The target was a bacterial cupin domain protein.

Target sequence: MLAIDLRGAAVHNAFMGNPNGDIIQGPGYQVRHVTDVAPVACPCGQSFRVFTWRDGGPANVHVTEIRDSRRHYHRDCTEYYYIIEGSGVLEVADAQIPLSPGLLVRIDPLTRHRGQGDFKALIVGVPPFREEDEYFD

Starting minibinder sequence: QSELEWLEFQRDSRKEFLKKTKKKAKKEEKKGNSLAASRLKRQVRVVKAAIAEIKEEIKAVKAQ

Co-folded model of the target and the binder:
């Protein structure tokens, strides 16, 4: 794939920015498809962690399929759930939020939450969190 | 031990995902959905590599 720089010439770094063969990147961008990553399984379902803290960007960006997540919270991360498809309920603090495609939920740090049902969500966590930044009561 | 149990869970889950993904790739190819089939075939390769990697991690943990 050829990247065009702002002055119309091919950008050499875009050609070298794909060391694993399945990830396309160049100056100022990275491109990934959910099929480029293996799922991370949990009792809750499975997650395609397309961008993580290891990628150096400002956020975790996951596509997660949830049936029943364990009630948990993060100390430092704000999460946005955008419901791509499916249905269920998201418990957030003391509320129960019926889920449908198109719903967007912001969950601030220290807020306990749990998803139940059969849904797929785009989950963006800002700032990015590491695996150990997930807490349970 | 929780590290070994977690790795074995990931390995087994990825194997099940691999079986479903191979079937889905065949279905999309039969429908003539070439782009979707190509992406799913790529995912098959990615998941196979991830399974091989987890198997090596399990061997290393068991050798401790």
């Amino acid at each position: 794939m050829l990247a065009i720089d702002l002055r119309g010439a091919a950008v050499h770094n875009a050609f070298m920015g794909n060391p694993n063969g399945d990830i396309i990147q160049g100056p100022g961008y990275q491109v990934r498809h959910v099929t480029d990553v293996a799922p991370v399984a949990c009792p809750c379902g499975q997650s395609f962690r397309v961008f993580t803290w290891r990628d150096g960007g400002p956020a975790n960006v996951h596509v997660t399929e949830i049936r029943d997540s364990r009630r948990h919270y993060h100390r430092d991360c704000t999460e946005y759930y955008y419901i791509i498809e499916g249905s269920g309920v998201l418990e957030v603090a003391d509320a129960q939020i019926p889920l449908s495609p198109g719903l967007l939920v912001r969950i601030d740090p220290l807020t306990r939450h749990r998803g139940q049902g059969d849904f797929k969500a785009l989950i963006v966590g800002v700032p990015p969190f590491r695996e150990e930044d997930e807490y349970f009561d | 031990q929780s590290e070994l149990e977690w790795l074995e869970f990931q390995r087994d889950s990825r194997k099940e995902f691999l079986k479903k993904t191979k079937k889905k790739a065949k279905k999309e190819e039969k429908k003539g959905n070439s782009l979707a089939a190509s992406r799913l075939k790529r995912q098959v390769r990615v998941v196979k590599a991830a399974i091989a990697e987890i198997k090596e991690e399990i061997k290393a943990v068991k050798a401790q």

Every structure and outcome here reflects a model's prediction of the interface, not a measurement at the bench.

The first mutant changed F to Y at position 9 and F to I at position 17, both in the binder's first helix. F9 had rested against target A41 and C42, and F17 against target P39, Q46 and F48. The pair rendered the binder far less sticky toward the target in the prediction. No reliable placement emerged. An added hydroxyl or the loss of a flat ring could have spoiled these largely nonpolar contacts.

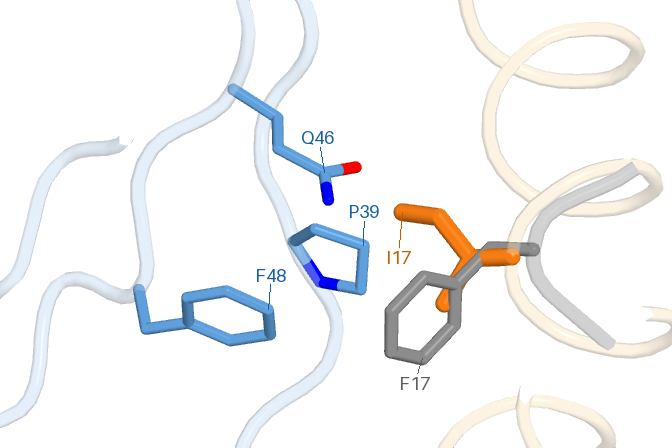
F to I at position 17 near target P39, Q46 and F48, with the old side chain gray, the new one orange and target residues blue. These views use one predicted model apiece and draw its polar contacts as dashes; the discussion ignores those that don't recur across predictions.

Three substitutions followed in the second helix: R to N at position 39, Q to N at position 43 and V to G at position 46. R39 had touched target H33 and T35, Q43 target T35, and V46 target D36, V37 and A38. With these changes, the modelled complex weakened sharply. Its arrangement became uncertain. All three shortened a contacting side chain, and glycine can also loosen a helix.

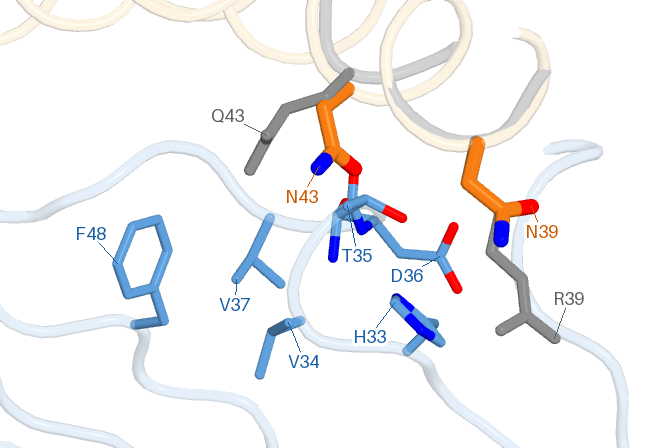
Q to N at position 43 and R to N at position 39, with target H33 through V37 and F48.

Next came F to L at position 17, the residue against target P39, Q46 and F48, and A to L at position 50, which had only grazed target A38. Judged against the incumbent, still the starting design, they conferred greatly diminished predicted binding. The model could not settle on a pose. Leucine may have been a poor stand-in for the ring, or too bulky at position 50.

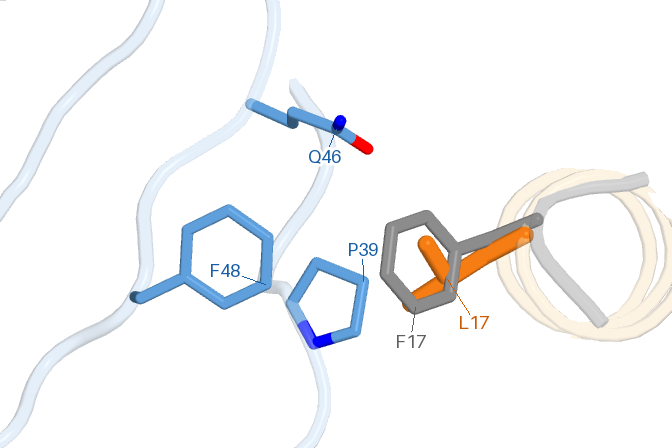
F to L at position 17, with target P39, Q46 and F48.

Another mutant combined Q to D at position 10 with V to A at position 47. Q10 had lain against target A41 and hydrogen-bonded to its backbone, while V47 had touched target A38. Of the two designs, the incumbent was predicted to be much the better binder. The mutant could not be docked with confidence. Aspartate is shorter than glutamine and lacks its hydrogen-bond donor, while alanine offers less nonpolar surface, so either could have mattered.

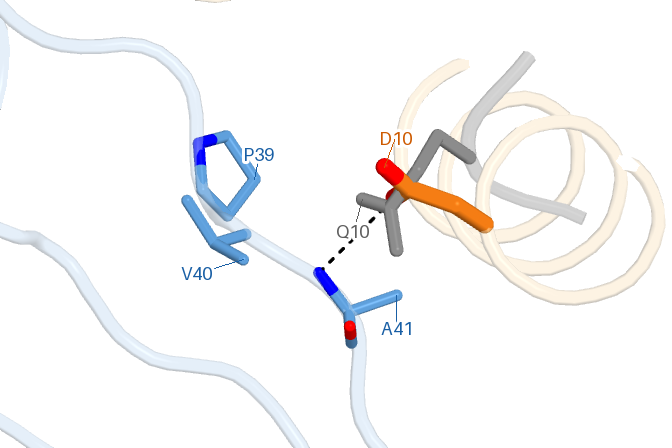
Q to D at position 10, with target P39, V40 and A41.

V to H at position 46 was tried alone, replacing the side chain that met target D36, V37 and A38. It left the binder less sticky in the model. No dependable pose remained, which suggested that a larger, polar ring suited this spot less than compact valine did.

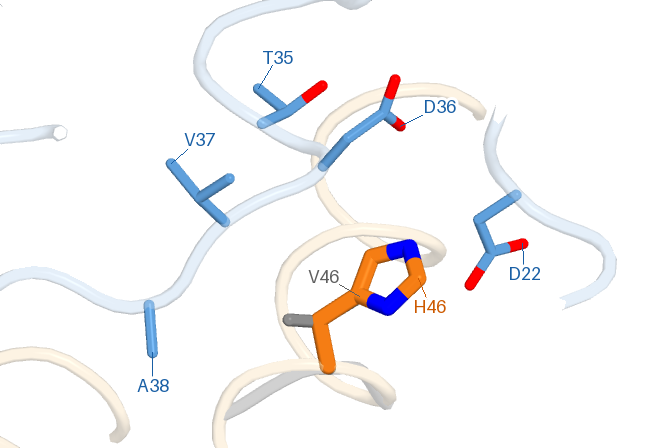
V to H at position 46, with target D22 and T35 through A38.

V to R at position 46, facing the same target stretch, was paired with F to L at position 17, beside target P39, Q46 and F48. Owing to these substitutions, the predicted complex weakened greatly. The binder's position was unresolved. Arginine might in principle pair with target D36, but no benefit showed, and the missing ring at position 17 confounded the comparison.

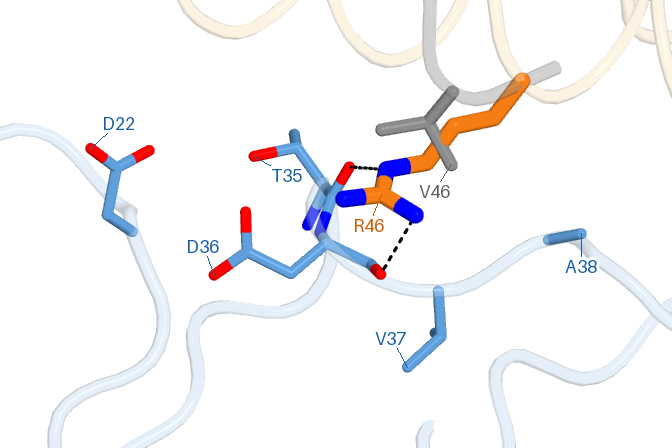
V to R at position 46, with target D22 and T35 through A38.

The next substitution was R to H at position 42 in the second helix. R42 had leaned on target D22 and formed salt bridges with both it and target D36. Against the incumbent, this conferred improved predicted binding, and the mutant took its place. The pose shifted: H42 touched target N20 and hydrogen-bonded to target D36 and the backbone of G21, while binder V46 lost target A38. A shorter, less flexible hydrogen-bonding group seemed to fit here better than a long charged one.

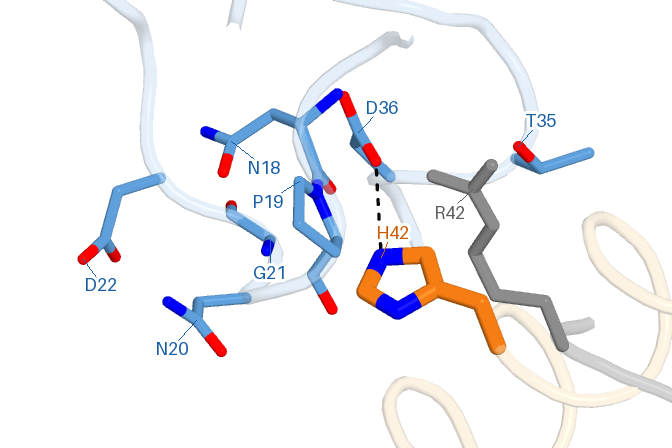
R to H at position 42, with target N18 through D22, T35 and D36.

On that background came F to M at position 17, R to W at position 39 and H to S at position 42. F17 had covered target P39, Q46 and F48, R39 had touched target H33, and H42 had contacted target N20, G21 and D36. The incumbent was by far the better binder of the two in the prediction. The mutant had no trustworthy placement. Serine may have fallen short of histidine's partners, though the flexible methionine or bulky tryptophan could equally have been responsible.

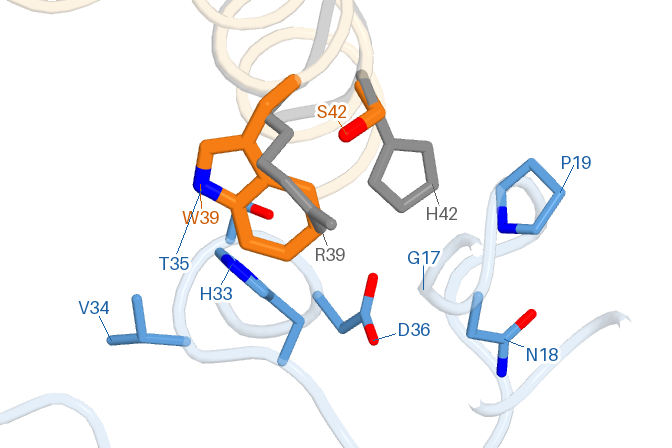
R to W at position 39 and H to S at position 42, with target G17 through P19 and H33 through D36.

The following mutant carried Q to E at position 10, Q to D at position 43 and V to A at position 47. The old residues had contacted target A41, T35 and A38, respectively. The set made the binder much less sticky, as modelled. No clear binding mode appeared. Both acids lacked glutamine's side-chain donor, and binder D43 may have been repelled by target D36, but the trimmed valine was another possible cause.

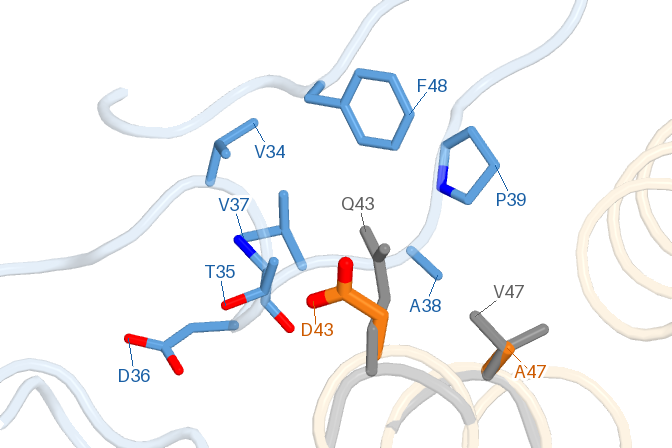
Q to D at position 43 and V to A at position 47, with target V34 through P39 and F48.

V to I at position 47 added one carbon to the side chain resting on target A38. As a result, the computed complex weakened. I47 kept no consistent contact with the target, hinting that this site was sensitive to shape as well as hydrophobicity.

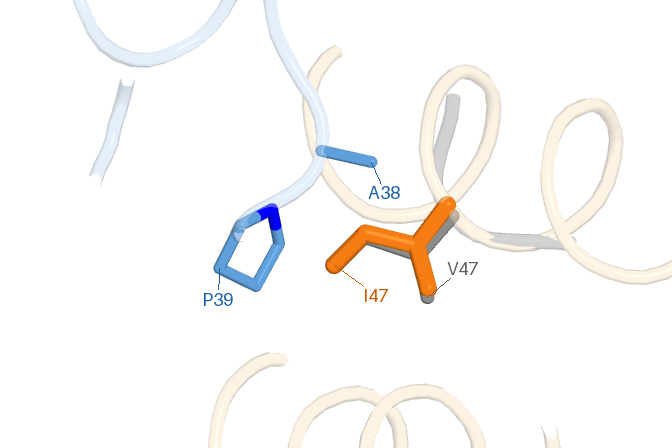
V to I at position 47, with target A38 and P39.

R to A at position 39 cut back the side chain lying against target H33. Compared with the incumbent, it conferred much poorer predicted binding. The model no longer placed the binder reliably. As the only substitution, it suggested that position 39 needed enough side chain to reach the target.

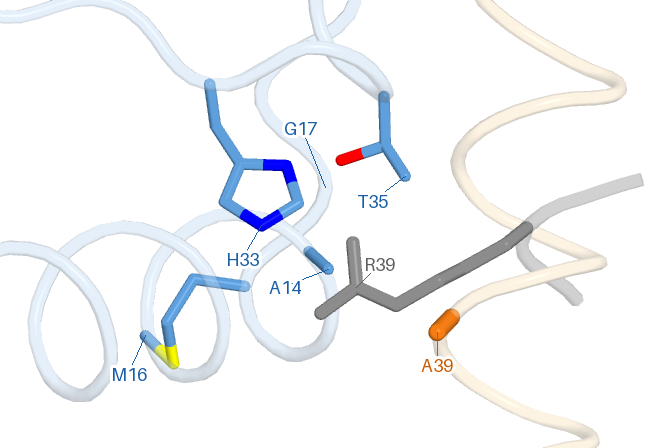
R to A at position 39, with target A14, M16, G17, H33 and T35.

L to I at position 35 altered a second-helix residue with no lasting target contact. Neither design was clearly the better predicted binder, so the incumbent stayed. I35 also made no regular contact, as might be expected for a similar residue outside the interface, although binder F17 lost its touch on target Q46.

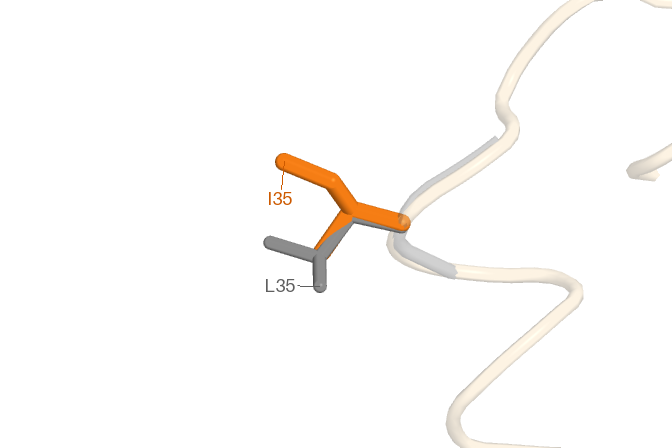
L to I at position 35, with no target residue near enough to draw.

Q to F at position 10 was combined with R to V at position 45. Q10 had supplied the hydrogen bond to the backbone of target A41, and R45 had just brushed target P19. These rendered the modelled binder far less sticky. F10 lay against target A41 and C42 in a shifted pose, and V45 made no persistent contact. Binder F9 lost those same two target residues, and binder F17 lost target P39 while gaining E65. Binder K20 and K24 also approached the like charges of target R67 and K120. The new ring may have displaced F9 while giving up the hydrogen bond.

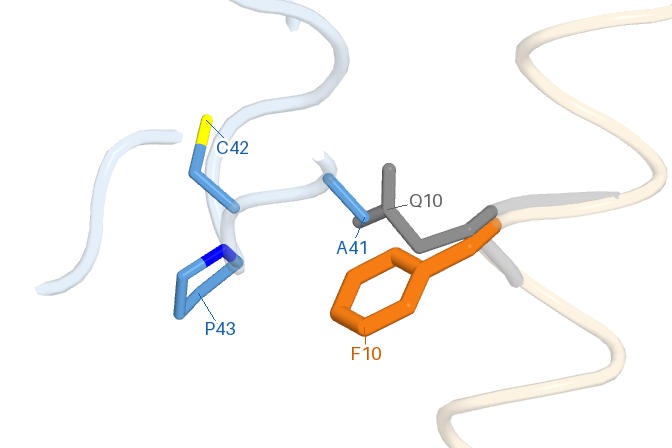
Q to F at position 10, with target A41, C42 and P43.

Then came R to L at position 14 and R to H at position 39. R14, in the first helix, by then only skimmed target A38 and P39, while R39 touched target H33. Owing to the pair, the predicted complex strengthened, and this mutant became the incumbent. In an altered pose, L14 settled against target F15 and P39, and H39 against target H33 and T35. Binder W6 gained target V11, binder Q10 gained target F15, and binder Q43 hydrogen-bonded to the backbone of target V37. Leucine plausibly suited its nonpolar neighbours, and histidine kept a reach that alanine lacked, but their contributions could not be separated.

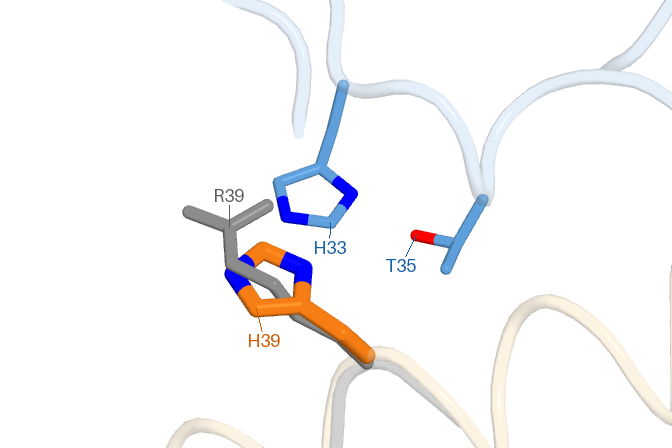
R to H at position 39, with target H33 and T35.

A further mutant made three substitutions: F to M at position 9, Q to N at position 43 and E to K at position 53. F9 had spanned target A41, C42 and P43, Q43 had contacted target T35 and the V37 backbone, and E53 had touched target A14. Set against the incumbent, they conferred sharply diminished predicted binding. The docking became uncertain. Asparagine may have been too short for the backbone hydrogen bond, though the lost ring and reversed charge were also candidates.

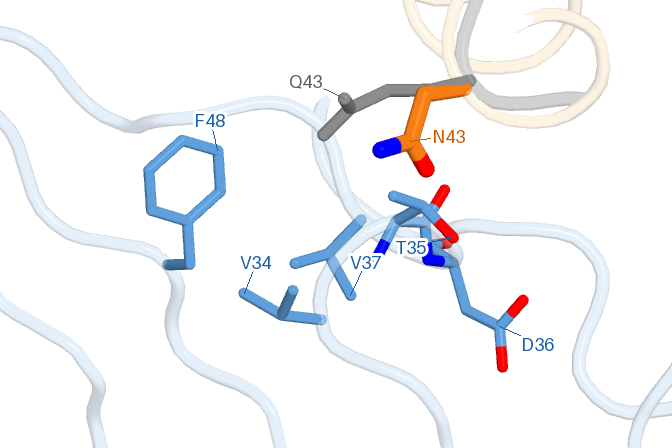
Q to N at position 43, with target V34 through V37 and F48.

Q to M at position 1 and E to Y at position 3 were tried with I to V at position 54. The first two, at the binder's N terminus, had no stable target contact, while I54 in the second helix had touched target F15. Of the two designs, the mutant was the better predicted binder and became the incumbent. None of the new residues held a consistent target contact, so the contacts did not explain the gain.

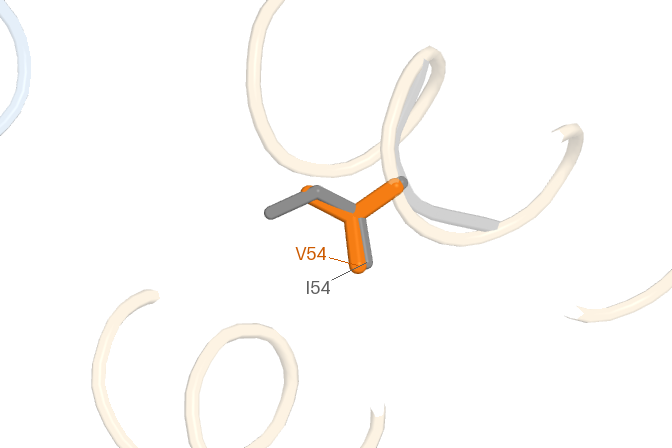
I to V at position 54, with no target residue near enough to draw.

That mutant was the best overall, with a confidently modelled interface and far better predicted binding than the start. It carried M1, Y3, L14, H39, H42 and V54.

Final sequence: MSYLEWLEFQRDSLKEFLKKTKKKAKKEEKKGNSLAASHLKHQVRVVKAAIAEVKEEIKAVKAQ

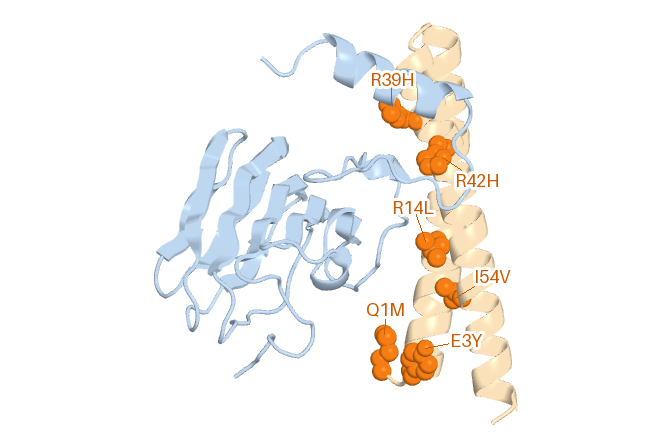
The final complex, with the target pale blue, the binder pale orange and side chains that differ from the start as orange spheres.

The predictions favored two helices covering the target from H33 to F48. On the binder's first helix, they favored F9 against target A41, C42 and P43, F17 against target P39, Q46 and F48, nonpolar L14 on target P39, and the neutral amide of Q10 bonding to the target A41 backbone. On the second, they favored H39 against target H33 and T35, H42 hydrogen-bonding to target D36, Q43 reaching the target V37 backbone, and compact valines at 46 and 47 along target D36 to A38.

The clearest things to avoid, each isolated by a single substitution, were alanine at binder position 39, histidine at 46 and isoleucine at 47. Replacing either phenylalanine, or making either interface glutamine shorter or acidic, was also disfavored, though only in combination with other changes. Overall, the models preferred close packing and well-placed hydrogen bonds, even at the cost of salt bridges.